Side-chain swaps in a minibinder against RecO

A tyrosine on one of the target's strands lies in the middle of this site, with isoleucine, leucine and phenylalanine side chains nearby. The target is the DNA recombination and repair protein RecO from Staphylococcaceae, possibly just one domain of it, and the binder is a helical miniprotein of 72 residues. All structures and binding outcomes here were computed, and no affinity measurement supports them.

Target sequence: MRQKGIIIKAVDYGESDKIITILNEHGAKVPLMARRAKKVKTGLQAQTQLFVYGLFIYNKWRGMGTLNSVDVISQHYKLQMDLYVRQLCVSGS

Starting binder: DSEEEAERIMKIIRKKFEEVVKSNSKKAMVSYLLKLAAFKQKLPGYEVDLSMFIKGIMVKLLQAIEEIEKNQ

Predicted structure:
């Protein structure tokens, strides 16, 4: 499964894992096990922090899903200044 | 110059935040939260004040979303 979302909760679980909760684009909360998220090898340490925004790729069978990867969504600073301009213009439709 | 630009962005963000909260729309709050997260995530490291301001707004948005969920 693939969903855009933001991490709204992240807690340690055992020695190396995290349980995260993402809030998706539809407002649904999805709890995910991030296995070995605290290990450098997985590359998940930074990507499973609170308020990380991205595309979350995970498997869900029943109940809690398991996180496979996170594609962190980023934009250039210039594109974020467009938030300012777009709000002023609105009509830029 | 840079400081003035950040202050203008903060004003725009605060104004939009107030509009979104006043709307009492979970959909609008979630949409705005995600936009702020994307914006904050790309700020250069020297924009500490703007980054912290946005994080504060995001916390308040999450609190507002949770309040709507309690009342539904």
């Amino acid at each position: 499964m693939r969903q855009k979302g933001i991490i709204i909760k992240a807690v340690d679980y055992g020695e190396s894992d995290k349980i995260i909760t993402i809030l998706n684009e539809h407002g649904a909360k999805v709890p995910l096990m991030a296995r070995r998220a605290k290990k450098v090898k997985t590359g998940l340490q930074a990507q499973t922090q609170l308020f990380v925004y991205g595309l979350f790729i995970y498997n869900k069978w029943r109940g809690m899903g398991t996180l496979n990867s996170v594609d962190v969504i980023s934009q250039h600073y210039k594109l974020q200044m467009d938030l300012y301009v777009r709000q002023l213009c609105v009509s830029g439709s | 110059d840079s400081e003035e630009e950040a202050e203008r962005i903060m004003k725009i963000i605060r104004k939009k935040f107030e509009e979104v909260v006043k709307s009492n729309s979970k959909k609008a709050m979630v949409s705005y939260l995600l936009k702020l997260a994307a914006f904050k995530q790309k700020l250069p490291g020297y924009e500490v004040d703007l980054s912290m301001f946005i994080k504060g707004i995001m916390v308040k948005l999450l609190q507002a979303i949770e309040e709507i969920e309690k009342n539904q």

At the start, the binder's second helix lay across the target's Ile6, Leu23 and Tyr53. Its third helix covered Phe51 and Ile8, and its first reached Met81 and Tyr84. Each candidate was made from, and compared with, the baseline, meaning the best design up to that point.

For the binder carrying V30N, the predicted association was strongly disfavored relative to the baseline. Val30, on the second helix, had rested against the target's Leu23 and Gly27, whereas the asparagine variant could not be placed reliably. A polar amide probably suited this nonpolar spot poorly.

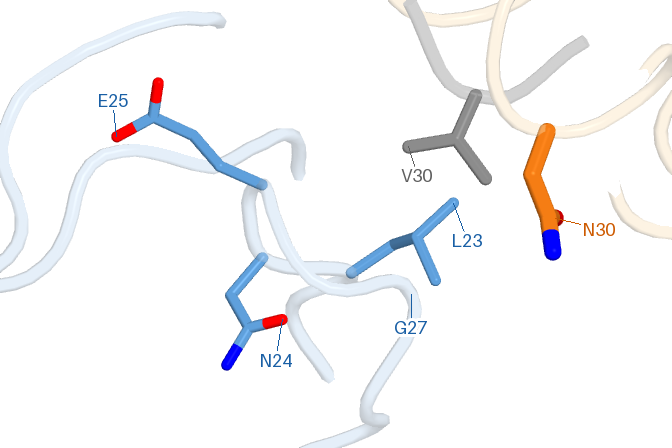
V30N near the target's Leu23 and Gly27, with the old side chain gray, the new one orange and target residues blue. Here and below, any dashes link polar atoms that lie close in one sampled model; the text counts only contacts that most of the models share.

With L34I+A38W, both on the second helix, predicted affinity diminished. Ile34 kept leucine's contacts with the target's Glu25 and Tyr53 but lost Ile6. Trp38 reached beyond Tyr53 to Tyr84 and Gln87, while the binder's Ala37 lost touch with Tyr53. The added reach may not have paid for the disturbed central packing, though neither swap was tried alone.

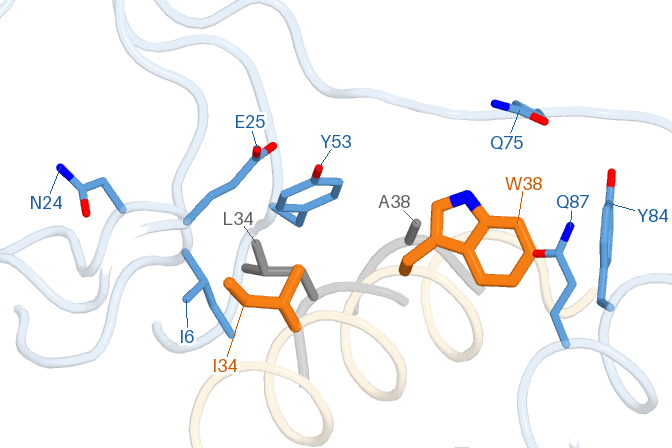
L34I+A38W with the target's Ile6, Glu25, Tyr53, Tyr84 and Gln87.

Modelled binding strength for the F39I variant seemed level with the baseline. This second-helix position exchanged the target's Gln80 for Tyr77 and Met81, and the binder's Ile12 picked up Leu88. One hydrophobic side chain apparently served about as well as the other, and Phe39 stayed.

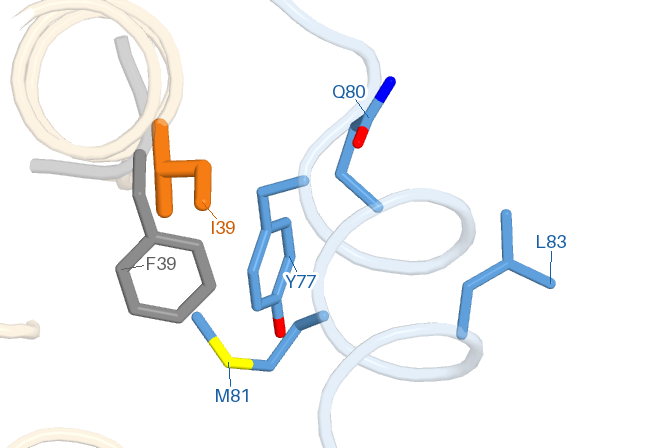
F39I beside the target's Tyr77, Gln80 and Met81.

Introducing L34K+K42G left predicted binding steady. Lys34 kept only Tyr53 of leucine's target partners. Gly42, at the end of the second helix, merely grazed the Ser74 and Gln75 that lysine had leaned on, but a backbone hydrogen bond appeared between the binder's Ala38 and the target's Gln75. A loss and a gain may have cancelled, and the pair was not kept.

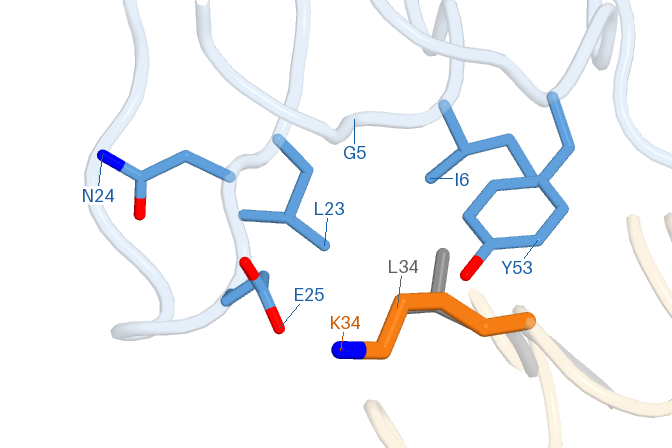
L34K near the target's Ile6, Glu25 and Tyr53.

With A37M+Q41E, binding was predicted to be severely compromised. On the second helix, Ala37 had sat against the target's Ile6 and Tyr53, and Gln41 had hydrogen-bonded to the backbone of Tyr53 and Ile73. No dependable complex emerged. Methionine needs far more room than alanine, and glutamate cannot donate hydrogen bonds as glutamine does, so either could have been responsible.

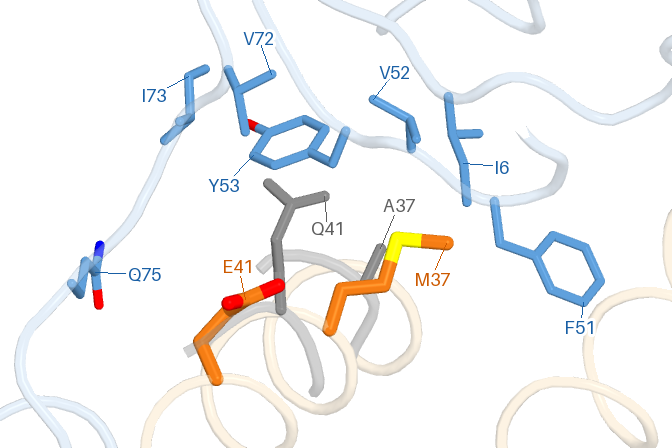
A37M+Q41E laid onto the earlier design's pose, near the target's Ile6, Tyr53 and Ile73.

For the binder carrying K42R, the computed association was on par with the baseline. Arginine left the target's Ser74 and Gln75 for Tyr84, suggesting that lysine's particular contacts were worth little. The baseline stood.

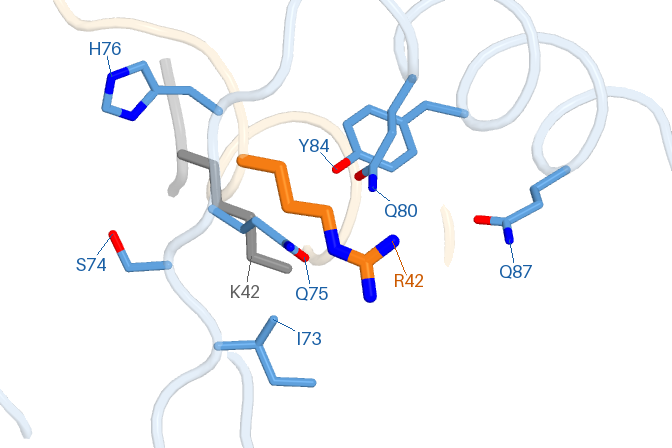
K42R with the target's Ser74, Gln75 and Tyr84.

Under F39Y+K55R, predicted affinity improved, and this candidate became the baseline. Tyr39 lay against the target's Met81 and Val85, where phenylalanine had met Gln80. Arg55, on the third helix, stayed against Phe51 as lysine had. The ring may have found a more hydrophobic seat, and a guanidinium group can stack on phenylalanine, but the gain belongs to the pair.

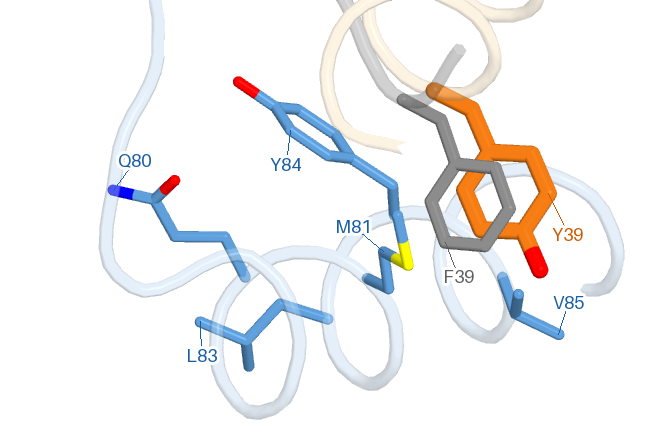
F39Y near the target's Gln80, Met81 and Val85.

Computed binding strength for the A37V variant seemed far lower than for the baseline. Alanine's methyl group had fitted against the target's Ile6 and Tyr53, and with valine the binder had no trustworthy placement. This lone swap suggested a gap too tight for a branched side chain.

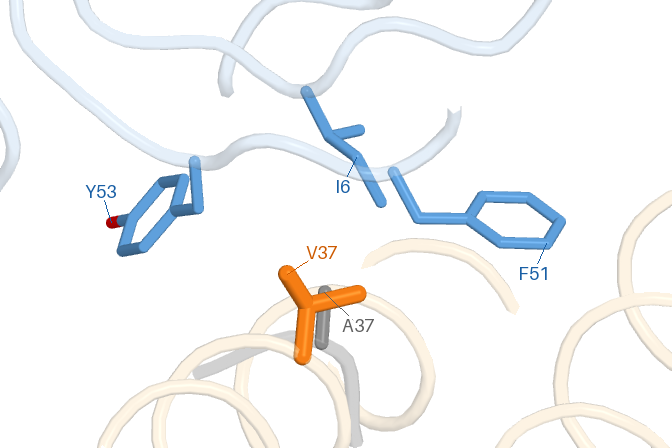
A37V facing the target's Ile6, Phe51 and Tyr53.

Introducing L34K+L36I gave much looser predicted binding, with no credible docked arrangement. Leu34 had covered the target's Ile6, Glu25 and Tyr53, while Leu36 on the same helix had only brushed Leu88. Lys34 had been tolerated alongside Gly42, so charge alone was an incomplete explanation. It may have needed that compensation, or the branched Ile36 may have unsettled the helix.

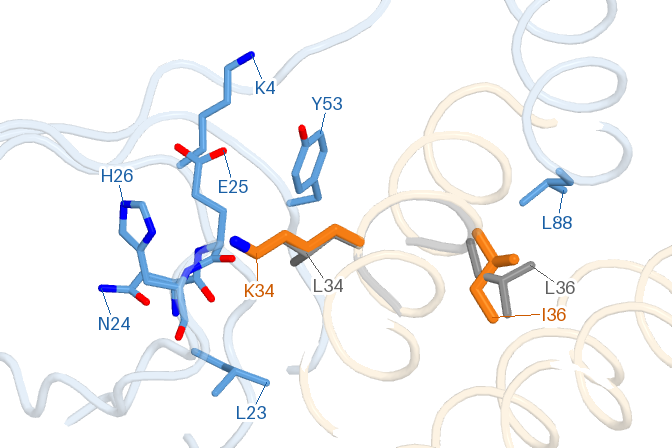
L34K+L36I laid onto the earlier design's pose, near the target's Glu25, Tyr53 and Leu88.

With Q41M, binding was expected to be compromised. Glutamine had rested on the target's Tyr53 and Val72 and hydrogen-bonded to the backbone of Tyr53 and Ile73. Methionine lost those bonds and only skimmed Tyr53 and Val72. Since the two side chains are similar in length, the amide was probably what mattered.

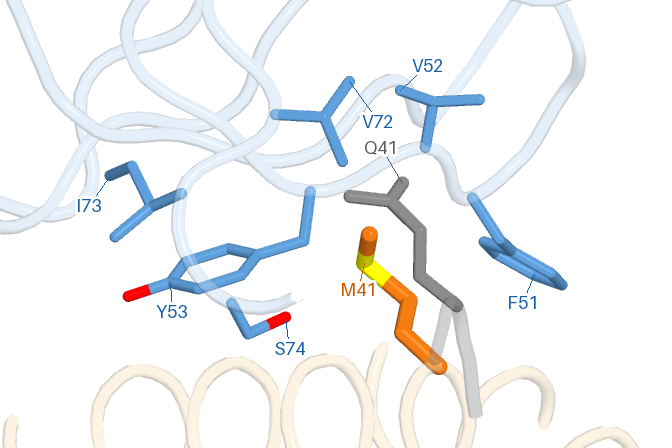
Q41M with the target's Tyr53, Val72 and Ile73.

For the binder carrying K16R+A37G, the predicted association was favored over the baseline, and both swaps were carried forward. On the first helix, Arg16 had no lasting target contact, whereas lysine had touched Leu88. Gly37 made only faint contact with the target's Ile6 and Tyr53, and the binder's Val30 gained contact with Leu23. Removing the methyl group may have let the helix settle, although this pairing could not show which swap helped.

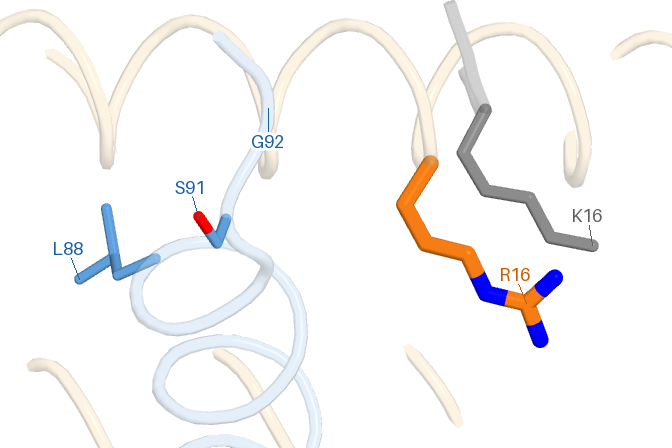
K16R near the target's Leu88, Ser91 and Gly92.

Under Y32T+G37I, predicted affinity fell sharply, and the complex could not be modelled with confidence. Tyr32, on the second helix, had made no persistent target contact, while Gly37 had faced the target's Ile6 and Tyr53. Crowding by isoleucine would agree with the valine result, though a cost from Thr32 could not be excluded.

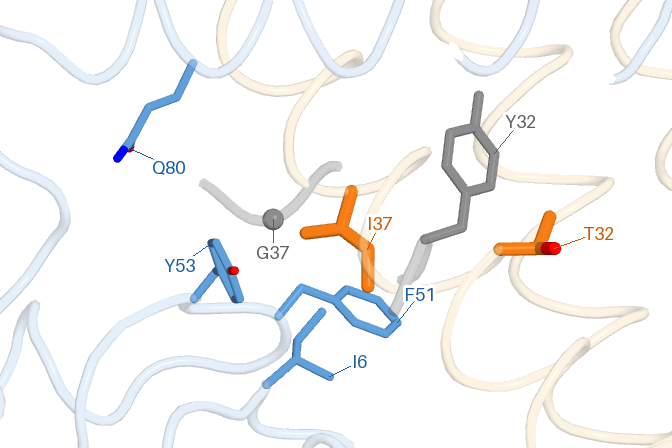
Y32T+G37I with the target's Ile6, Phe51, Tyr53 and Gln80.

Modelled binding strength for the L33W variant seemed far below the baseline. Leu33, a helical turn from Gly37, had lain against the target's Ile6, and tryptophan left the binding geometry unresolved. The indole was probably too bulky for this closely fitted face.

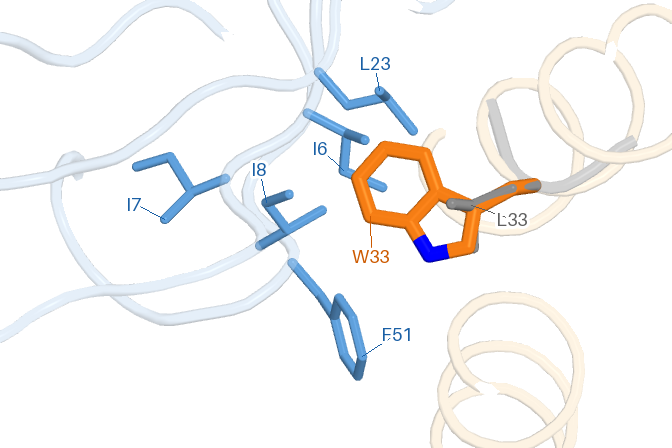
L33W laid onto the earlier design's pose, near the target's Ile6, Ile8, Leu23 and Phe51.

Introducing K42G alone gave tighter predicted binding and a new baseline. Glycine gave up most of lysine's contact with the target's Ser74. In return, the backbone hydrogen bond from the binder's Ala38 to the target's Gln75 appeared, as it had with L34K+K42G, and the binder's Gln41 gained Val52. Losing the side chain plausibly let the two backbones draw closer.

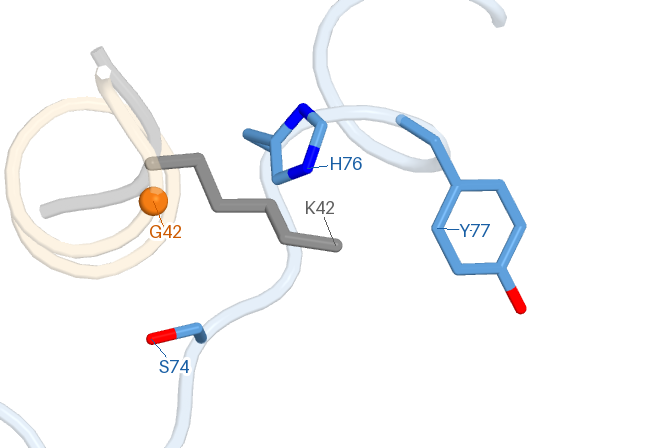
K42G beside the target's Ser74, His76 and Tyr77.

With R16K, binding was predicted to be essentially untouched, so arginine remained. In this baseline Arg16 did reach the target's Leu88. Lysine did too, and added a hydrogen bond to the backbone of Val90 without evident benefit. That indifference pointed to Gly37 as the likelier source of the earlier paired gain.

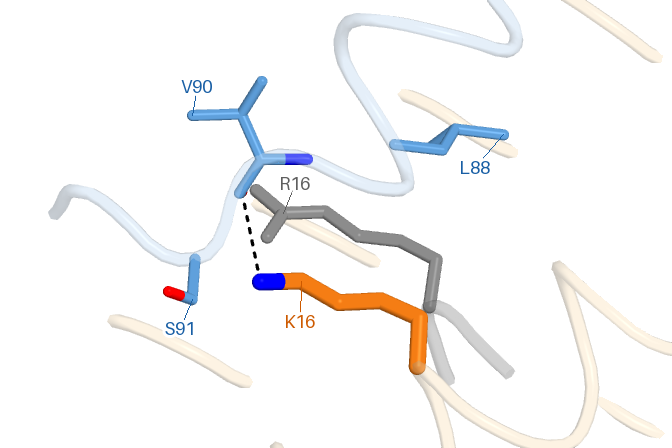
R16K with the target's Leu88, Val90 and Ser91.

For the binder carrying R16K+E47P, the computed association matched the baseline, which was retained. Lys16 this time met the target's Tyr84 in place of Leu88. Position 47, in a binder loop, held no stable target contact as glutamate or proline. Neither position seemed to contribute much.

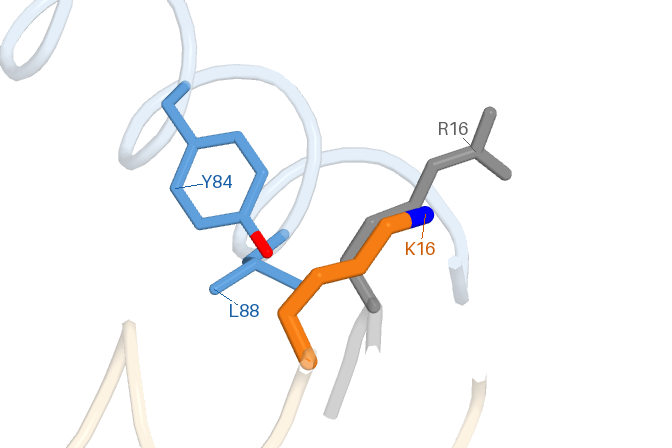
R16K near the target's Tyr84 and Leu88.

Under I13M+G37S, predicted affinity diminished greatly. Met13, on the first helix, brushed the target's Leu88, where isoleucine had had no regular partner. Ser37 pressed on Tyr53, the binder's Val30 moved from Leu23 to Glu25, and its Gln41 lost Val52. Even a small hydroxyl may have displaced the helix in this tight, nonpolar spot, but the methionine's share was unknown.

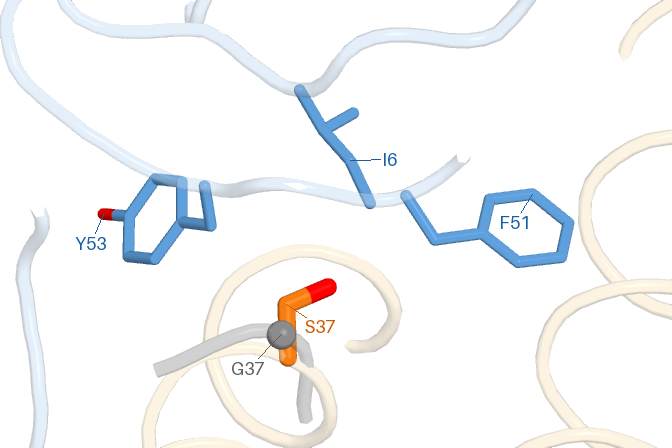
G37S facing the target's Ile6, Phe51 and Tyr53.

Computed binding strength for the Q63E variant seemed level with the baseline, and the swap was not kept. This third-helix position had no sustained target contact before or after, which probably explained why the added charge made little difference.

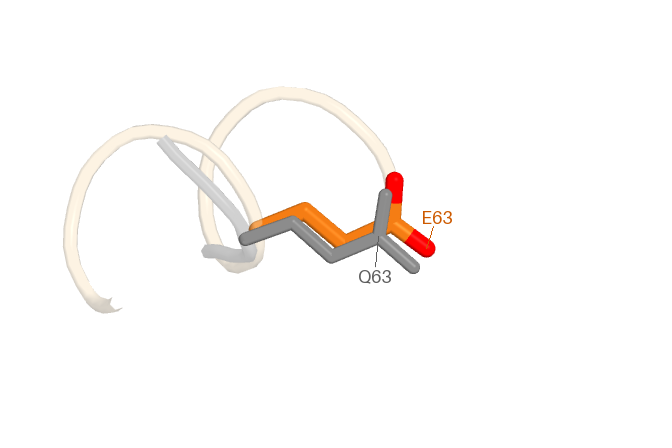
Q63E, with no target residue close enough to be drawn.

Introducing Q41S+G42A gave looser predicted binding and shifted the pose. Ser41 only grazed the target's Ile73, losing glutamine's backbone hydrogen bonds and its contacts with Val52 and Tyr53, while Ala42 met Lys78. The hydrogen bonds from the binder's Lys26 to Gly27 and from its Ala38 to Gln75 also disappeared. Serine was probably too short to anchor the helix, and alanine may have undone glycine's close approach.

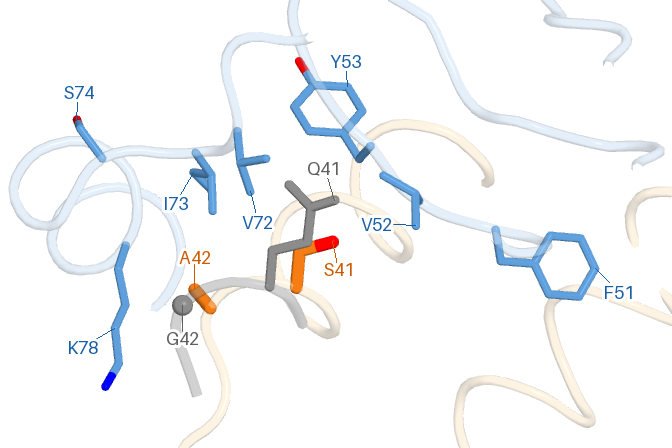
Q41S+G42A with the target's Val52, Tyr53, Ile73, Ser74 and Lys78.

The best design overall carried K16R+A37G+F39Y+K42G+K55R. It was predicted to bind far better than the starting binder, and its interface was modelled with confidence.

Final binder: DSEEEAERIMKIIRKRFEEVVKSNSKKAMVSYLLKLGAYKQGLPGYEVDLSMFIRGIMVKLLQAIEEIEKNQ

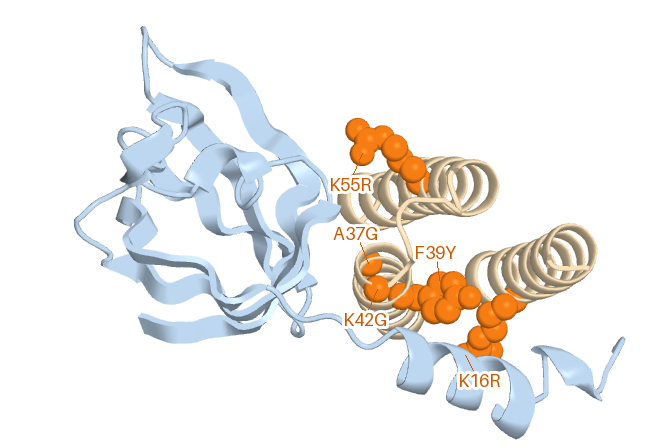
The whole final complex, with the target pale blue, the binder pale orange and the side chains that differ from the start as orange spheres.

The predictions favored a second helix lying close against the target's Ile6, Leu23 and Tyr53. That meant compact hydrophobic side chains at binder positions 30, 33 and 34, glycine or at most alanine at 37, glutamine at 41 to hydrogen-bond with the target's backbone, and glycine at 42, which accompanied the backbone bond from Ala38 to the target's Gln75. Tyr39 and Arg55 were favored as a pair, although Tyr39 was not among the final contacts.

On the third helix, Arg55, Met58 and Val59 covered the target's Phe51, Leu62 met Ile8, and Glu66 and Glu69 formed salt bridges with Lys29; of these positions, only 55 was varied. Binder positions 16, 47 and 63 tolerated the swaps tried. The predictions argued against a polar amide at 30, tryptophan at 33, anything larger than alanine at 37, and giving up the glutamine at 41.